Scientist: The target is a zinc ribbon domain-containing protein from Eubacteriales, possibly just one domain of it: MTREEAIDILAESKRQNEVMRDNPSTFLVSHQMADGVKNAERRIAALNLALSALRPVSREQVERVRGEWINTNKEVEQMCKCSKCGYPISYFWSRTPFCPNCGAPMTDEAVDMVLKR

The starting design is a 67-residue minibinder: QSEDREFLLDIARALRQRGEDEPSKELADLIRSVPLDAPGLVERVIRAIADNGPDAAIVILRHERAS

The two are predicted to dock like this:
Amino acid sequence: MTREEAIDILAESKRQNEVMRDNPSTFLVSHQMADGVKNAERRIAALNLALSALRPVSREQVERVRGEWINTNKEVEQMCKCSKCGYPISYFWSRTPFCPNCGAPMTDEAVDMVLKR
Amino acid sequence: QSEDREFLLDIARALRQRGEDEPSKELADLIRSVPLDAPGLVERVIRAIADNGPDAAIVILRHERAS
């Protein structure tokens, strides 16, 4: 699937959710359809975010949003937090290439994964 | 949770790793199996896929599974 095909699929899904948002009585005929109508605005917001993500990014842009694990207590070996969201981890060996709370890339390898997405 | 899982799978498919036909098996398995009722988890996963790609979402979901 190409980037343009992904854009077309997401744009169509967004259009369908906009129809549900704007015409709720038309779609309240089953429990499954009622859930779709209830969630339409939340899904439109998520689809807008996903559509923006299909734009190319540069290494400079990714480097500006990358995080680092910051040592927070030298009395406890390797206690760290995410520099972007402050999420704490108790041990150095629990460090991850992406922050488990905000998802920020934390290593050169993670930055490369974001660029290749 | 069923509607949230299907929506997450659709997002993961559309934002799959470039050059791949499908989202990774691990991401799909995590989306299908990790409880999604923790406050804000679904939103964090969607933002992670969109901002930082599927591997960021895998890390978030693995962490939630371990909790």
């Amino acid at each position: 699937m190409t980037r343009e095909e992904a854009i077309d699929i997401l744009a169509e899904s967004k259009r369908q959710n906009e129809v549900m948002r704007d015409n709720p009585s038309t779609f309240l005929v089953s429990h499954q359809m009622a859930d779709g109508v209830k969630n339409a605005e939340r899904r439109i917001a998520a689809l807008n975010l996903a559509l923006s993500a299909l734009r190319p990014v540069s290494r400079e842009q990714v480097e500006r949003v990358r995080g680092e694990w910051i040592n927070t207590n030298k009395e406890v070996e390797q206690m760290c937090k995410c520099s972007k969201c402050g999420y704490p981890i108790s041990y150095f060996w629990s460090r991850t290439p992406f922050c488990p709370n905000c998802g920020a890339p934390m290593t050169d390898e993670a930055v490369d994964m974001v660029l290749k997405r | 949770q069923s509607e949230d899982r299907e929506f997450l799978l659709d997002i993961a498919r559309a934002l799959r790793q470039r050059g791949e036909d499908e989202p990774s098996k691990e991401l799909a398995d995590l989306i299908r199996s990790v409880p999604l009722d923790a406050p804000g988890l679904v939103e964090r996963v969607i933002r992670a896929i969109a901002d930082n790609g599927p591997d960021a979402a895998i890390v978030i979901l693995r962490h939630e599974r371990a909790s």

How does it sit?

Colleague: The structures and effects on binding are all a prediction model's presumably reasonable guesses, not measurements. Binder helix 1 lies against the target's helices, with F7 on target R43, A46 and L47, and L15 on target A50 and L54. Binder helix 3 reaches from target R42 to G103, while helix 4 covers target Y87 and the loop around F98 and P100.

Scientist: Is the E43->D mutant predicted to be the better binder?

Colleague: Yes, predicted better. Binder E43, in helix 3, forms a salt bridge with target R42, and the shorter aspartate preserves it. Neighbouring binder R44 gains contact with target N101, which may explain the benefit. This mutant becomes the parent sequence.

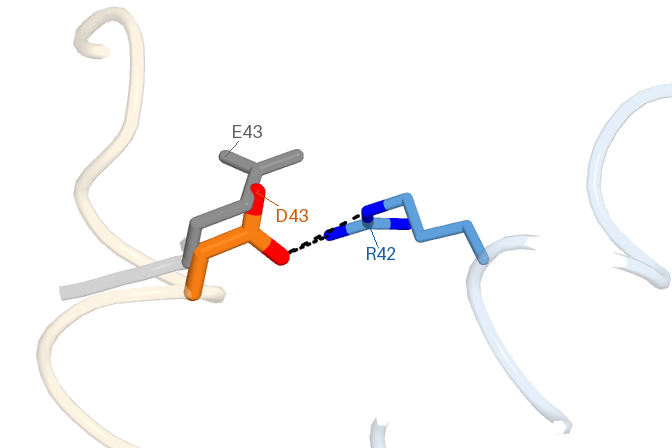
E43->D beside target R42, with the old side chain gray, the new one orange and target residues blue. Throughout, dashed lines are the polar contacts of just the one model drawn; the discussion ignores those that don't recur across predictions.

Scientist: Does I11->R weaken or strengthen binding?

Colleague: It is predicted to weaken it. Binder I11, in helix 1, only grazes target L10, L47 and A50. Arginine reaches target L49, but the pose shifts: binder F7 leaves target R43 and L47, and binder A14 leaves target L10. A long, charged side chain probably suits this nonpolar patch poorly. I11 stays.

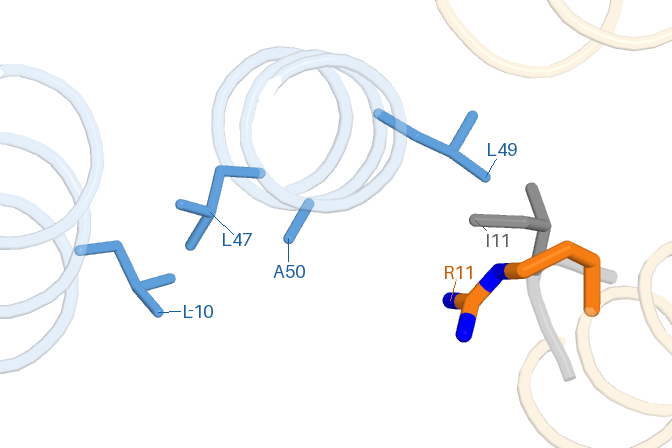
I11->R with target L10, L47, L49 and A50.

Scientist: How does K25->R stack up against the parent sequence?

Colleague: Ahead of it in predicted binding. Neither residue at this helix 2 position has a lasting contact with the target. Elsewhere, binder N52 gains target V114, while binder L15 and R16 lose target A53 and M1, respectively. These contacts don't clearly explain the improvement. The parent sequence now carries E43->D/K25->R.

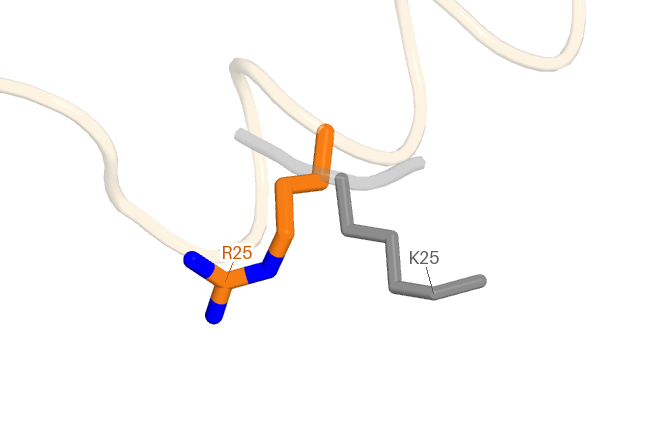
K25->R, with no target residue close enough to draw.

Scientist: Is the E3->T mutant a weaker or stronger partner?

Colleague: Apparently neither, as modelled. Binder E3, in helix 1, hydrogen-bonds through its backbone to target R43 but sits near the like charge of target D35. Threonine removes that repulsion and only brushes R43, which gains a salt bridge with binder D4. The changes may cancel out, and E3 is retained.

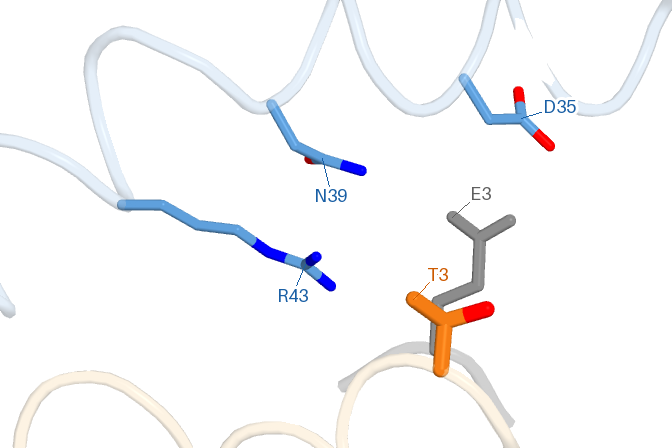
E3->T with target D35, N39 and R43.

Scientist: What happens to binding with L15->Y?

Colleague: It is expected to go down. Binder L15 rests against target A50 and L54, whereas tyrosine finds no stable partner, and binder R47 also loses target L49. The bulky ring probably cannot settle where leucine fits, so L15 stays.

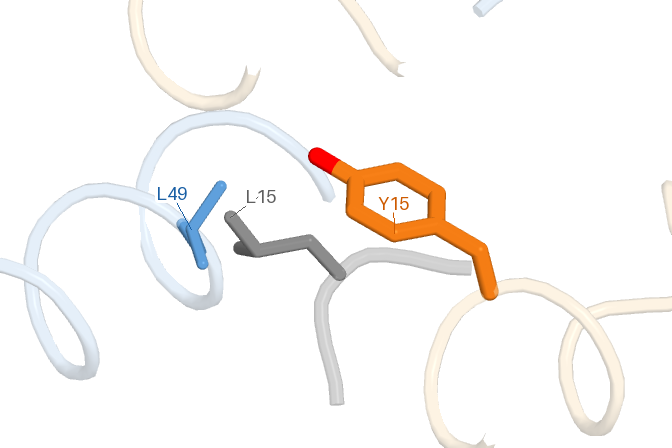
L15->Y with target L49, the old binder overlaid on the new pose.

Scientist: Is N52->G predicted to give a better binder?

Colleague: No, predicted far worse. Binder N52, in helix 3, hydrogen-bonds to the backbone of target G103 and touches V114. Glycine has no side chain to make that bond and merely skims target F98 and V114. New contacts appear, including binder D51 with target V65, but binder E3 and F7 both lose target R43. Asparagine seems to help position the binder, and it is kept.

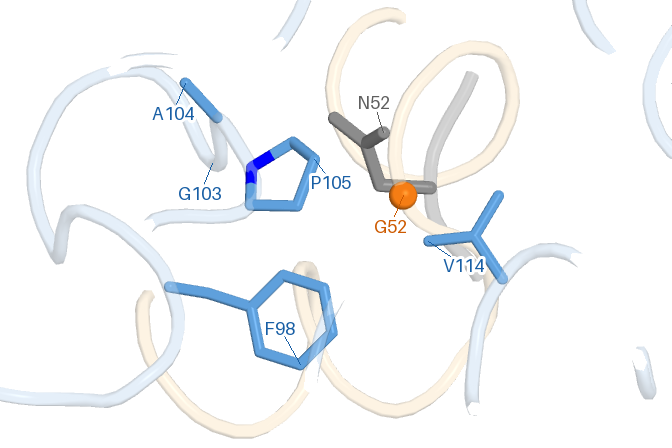
N52->G with target F98, G103, A104, P105 and V114.

Scientist: Does R18->E weaken or strengthen binding?

Colleague: It strengthens predicted binding greatly. Binder R18, in the loop after helix 1, lies at the fringe of target K116 and R117, and glutamate holds no persistent contact. The pose shifts, bringing binder F7 onto target R42, A45 and L49. Binder E3 moves away from target D35 and R43, and binder D4 loses its salt bridge to target R42. Removing a positive charge near positive target residues may allow this new seating. The parent sequence becomes E43->D/K25->R/R18->E.

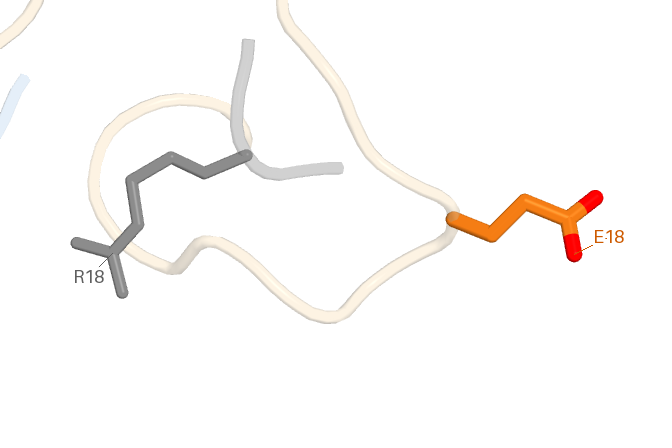
R18->E, with the old binder overlaid on the new pose and no target residue close enough to draw.

Scientist: How does A56->Q compare with that parent sequence?

Colleague: Far behind it in predicted binding. Binder A56, in helix 4, nestles against target F98 and G103. The mutant cannot be placed reliably on the target, so its contacts are unknown, but there is probably too little room for glutamine. A56 stays.

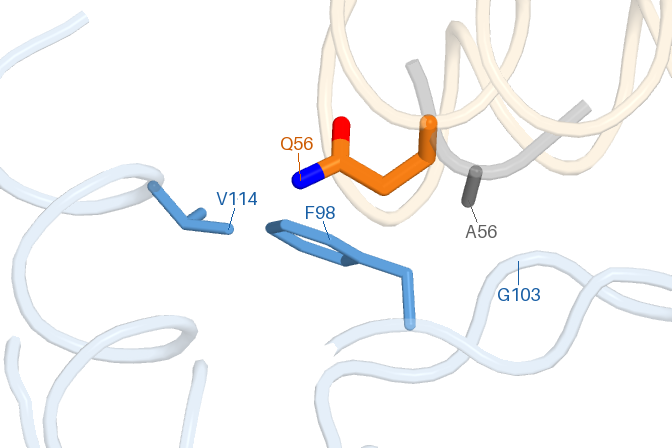
A56->Q with target F98, G103 and V114.

Scientist: With R18->E present, is the N52->G mutant a weaker or stronger partner?

Colleague: Much weaker, the prediction suggests. The bond to the target G103 backbone disappears again, leaving glycine in faint contact with target F98, V114 and R117. Binder F7 also slips off target A45 and L49. N52 appears to matter in both poses and remains.

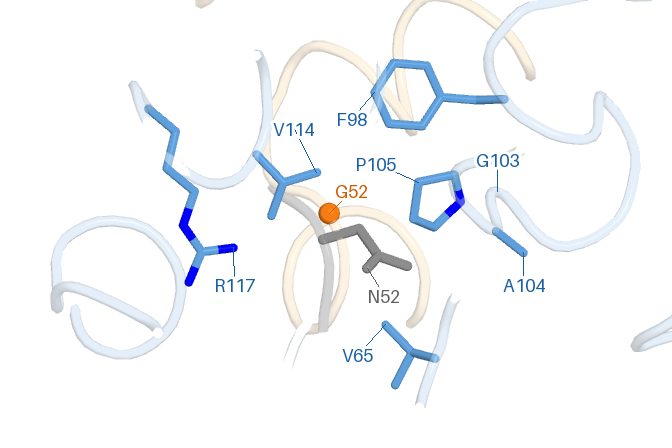
N52->G with target residues including F98, G103, V114 and R117.

Scientist: What happens to binding with R44->F?

Colleague: It is predicted to fall sharply. Binder R44, in helix 3, lies against target N101 and hydrogen-bonds to both its backbone and its side chain. Phenylalanine's ring cannot supply those bonds, which may be why no dependable pose emerges for this mutant. R44 is kept.

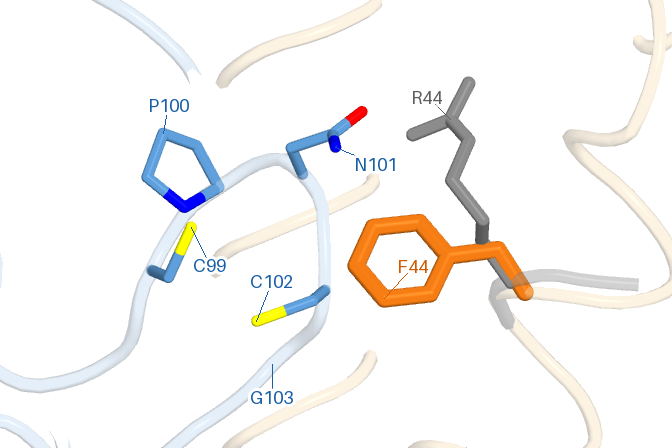
R44->F with target C99, P100, N101, C102 and G103.

Scientist: Is L15->K predicted to be the better binder?

Colleague: No, predicted far worse. Binder L15 touches target A50. Lysine reaches target L54 but brings its positive charge near target R117. Binder F7 loses target R42 and L49, and binder D10 loses its salt bridge to R42. Taken with the tyrosine mutant, this suggests a site for a moderately sized nonpolar residue. Leucine stays.

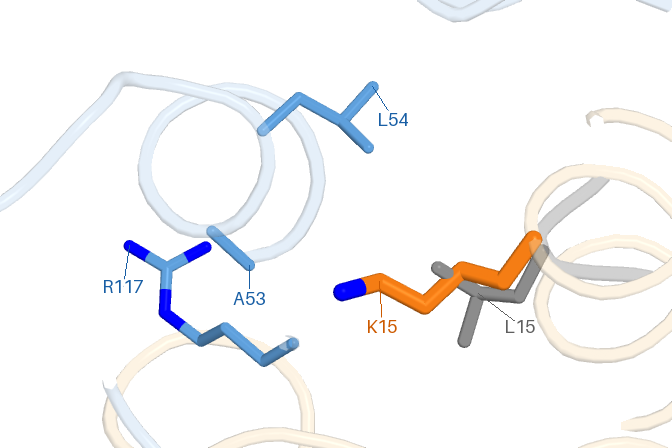
L15->K with target A53, L54 and R117, the old binder overlaid on the new pose.

Scientist: Does E6->G weaken or strengthen binding?

Colleague: Neither; computed binding is steady. Glutamate and glycine at this helix 1 position both make only glancing contact with target R42, so the acid seems to contribute little. The parent sequence keeps E6.

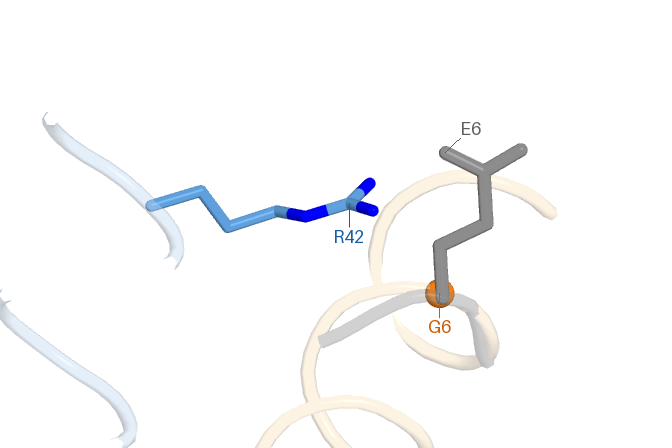
E6->G beside target R42.

Scientist: How does F7->W stack up?

Colleague: Far behind the parent sequence, as modelled. Binder F7 spreads across target R42, A45, A46 and L49, while tryptophan retains only R42. The small alanines probably leave a shallow seat that accommodates a phenyl ring but not the larger indole. F7 stays.

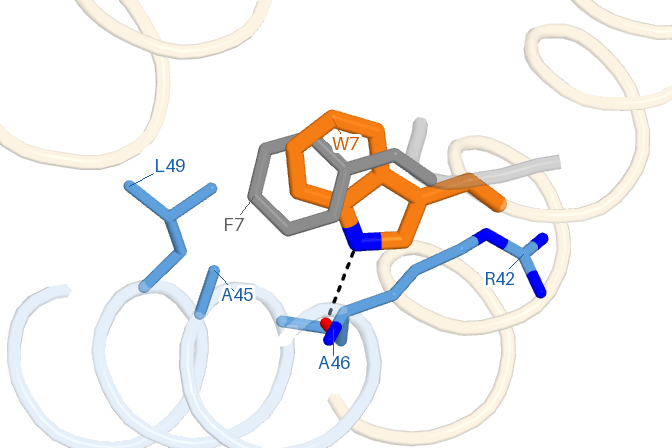
F7->W with target R42, A45, A46 and L49.

Scientist: Is the E20->D mutant a weaker or stronger partner?

Colleague: Apparently neither, going by the prediction. This binder loop position has no consistent target contact with either acid, and the charge is unchanged, so shortening it plausibly matters little. The mutation is not carried forward.

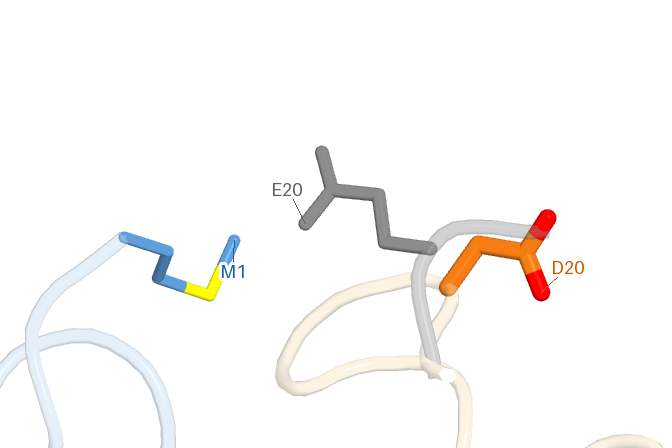
E20->D with target M1.

Scientist: What happens to binding with E6->Y?

Colleague: It is expected to drop a great deal. Tyrosine gives up binder E6's marginal contact with target R42, and the backbone of binder A50 loses its hydrogen bond to target S52. Since glycine is tolerated, the added ring is a likelier cause than the missing charge, though the contacts don't explain so large a drop. E6 remains.

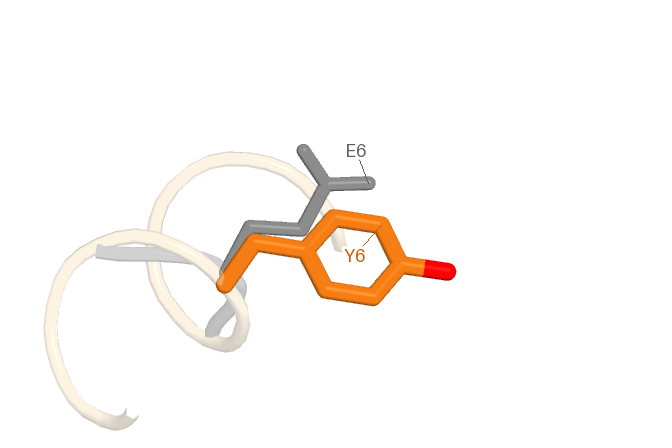
E6->Y, with the old binder overlaid on the new pose and no target residue close enough to draw.

Scientist: Is N52->Q predicted to bind better?

Colleague: No, predicted far worse. Glutamine leans against target F98, G103 and V114 but lacks asparagine's bond to the G103 backbone. The pose shifts: binder F7 trades target R42, A45 and L49 for R43, while binder E3 and D4 form salt bridges with target R43 and R42, respectively. Together with the glycine mutants, this suggests that the site needs an amide at asparagine's reach. N52 stays.

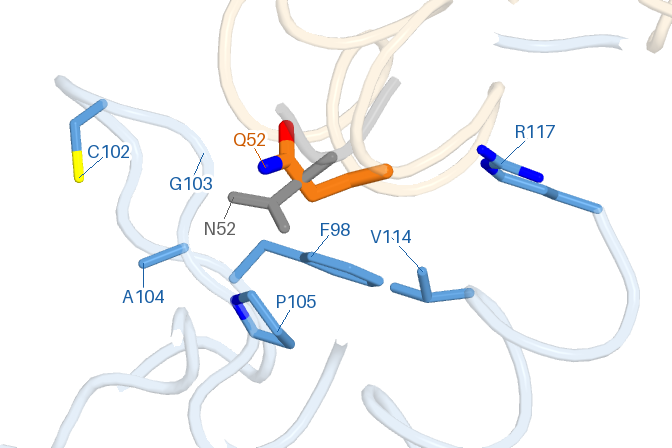
N52->Q with target residues including F98, G103 and V114.

Scientist: Does I11->V weaken or strengthen binding?

Colleague: Neither; predicted binding holds level. Valine, also branched and nonpolar, preserves binder I11's contacts with target A46 and L49. Binder I49 gains target L49, perhaps offsetting the lost hydrogen bond between binder A50 and target S52. The parent sequence keeps I11.

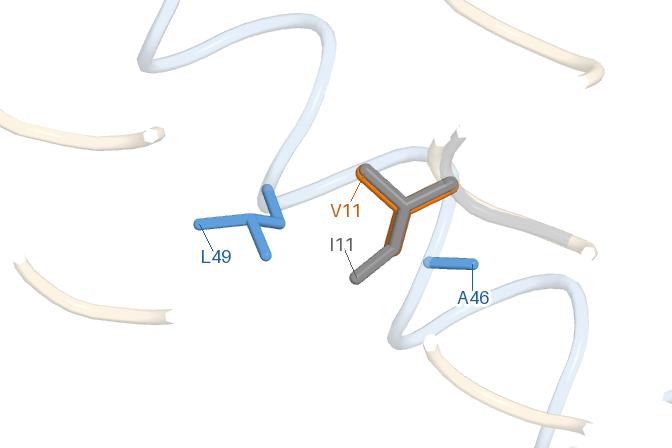
I11->V with target A46 and L49.

Scientist: Which design comes out best overall?

Colleague: The E43->D/K25->R/R18->E mutant, which has a confidently modelled interface and is predicted to bind far better than the start: QSEDREFLLDIARALRQEGEDEPSRELADLIRSVPLDAPGLVDRVIRAIADNGPDAAIVILRHERAS

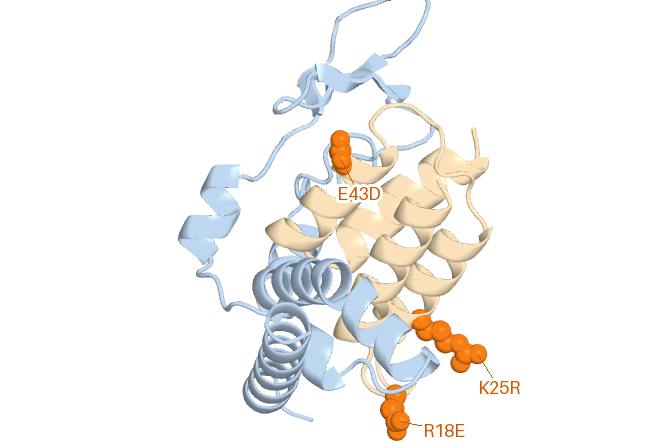
The final complex, with the target pale blue, the binder pale orange and the side chains from E43->D/K25->R/R18->E as orange spheres.

Scientist: So what does this target want from a binder?

Colleague: Against the target's helical patch at A45, A46, L49 and A50, the predictions favor closely fitting nonpolar side chains: phenylalanine at binder position 7, isoleucine or valine at 11, and leucine at 15. Alongside them, binder D10 pairs with target R42.

At the target's loop, they favor precise hydrogen bonds, from binder R44 to target N101 and from binder N52 to the target G103 backbone, with a small alanine at binder position 56. Binder D55, V59, I60 and H63 cover the surface around target F98, P100 and Y87, though no mutant tests them. Outside these main contacts, the predictions prefer aspartate at binder position 43, arginine at 25 and especially glutamate at 18.

They argue against positive charge at binder positions 11, 15 and 18, extra bulk at 6, 7, 15 and 56, and giving up the hydrogen bonds at 44 or 52, even through a change as modest as asparagine to glutamine.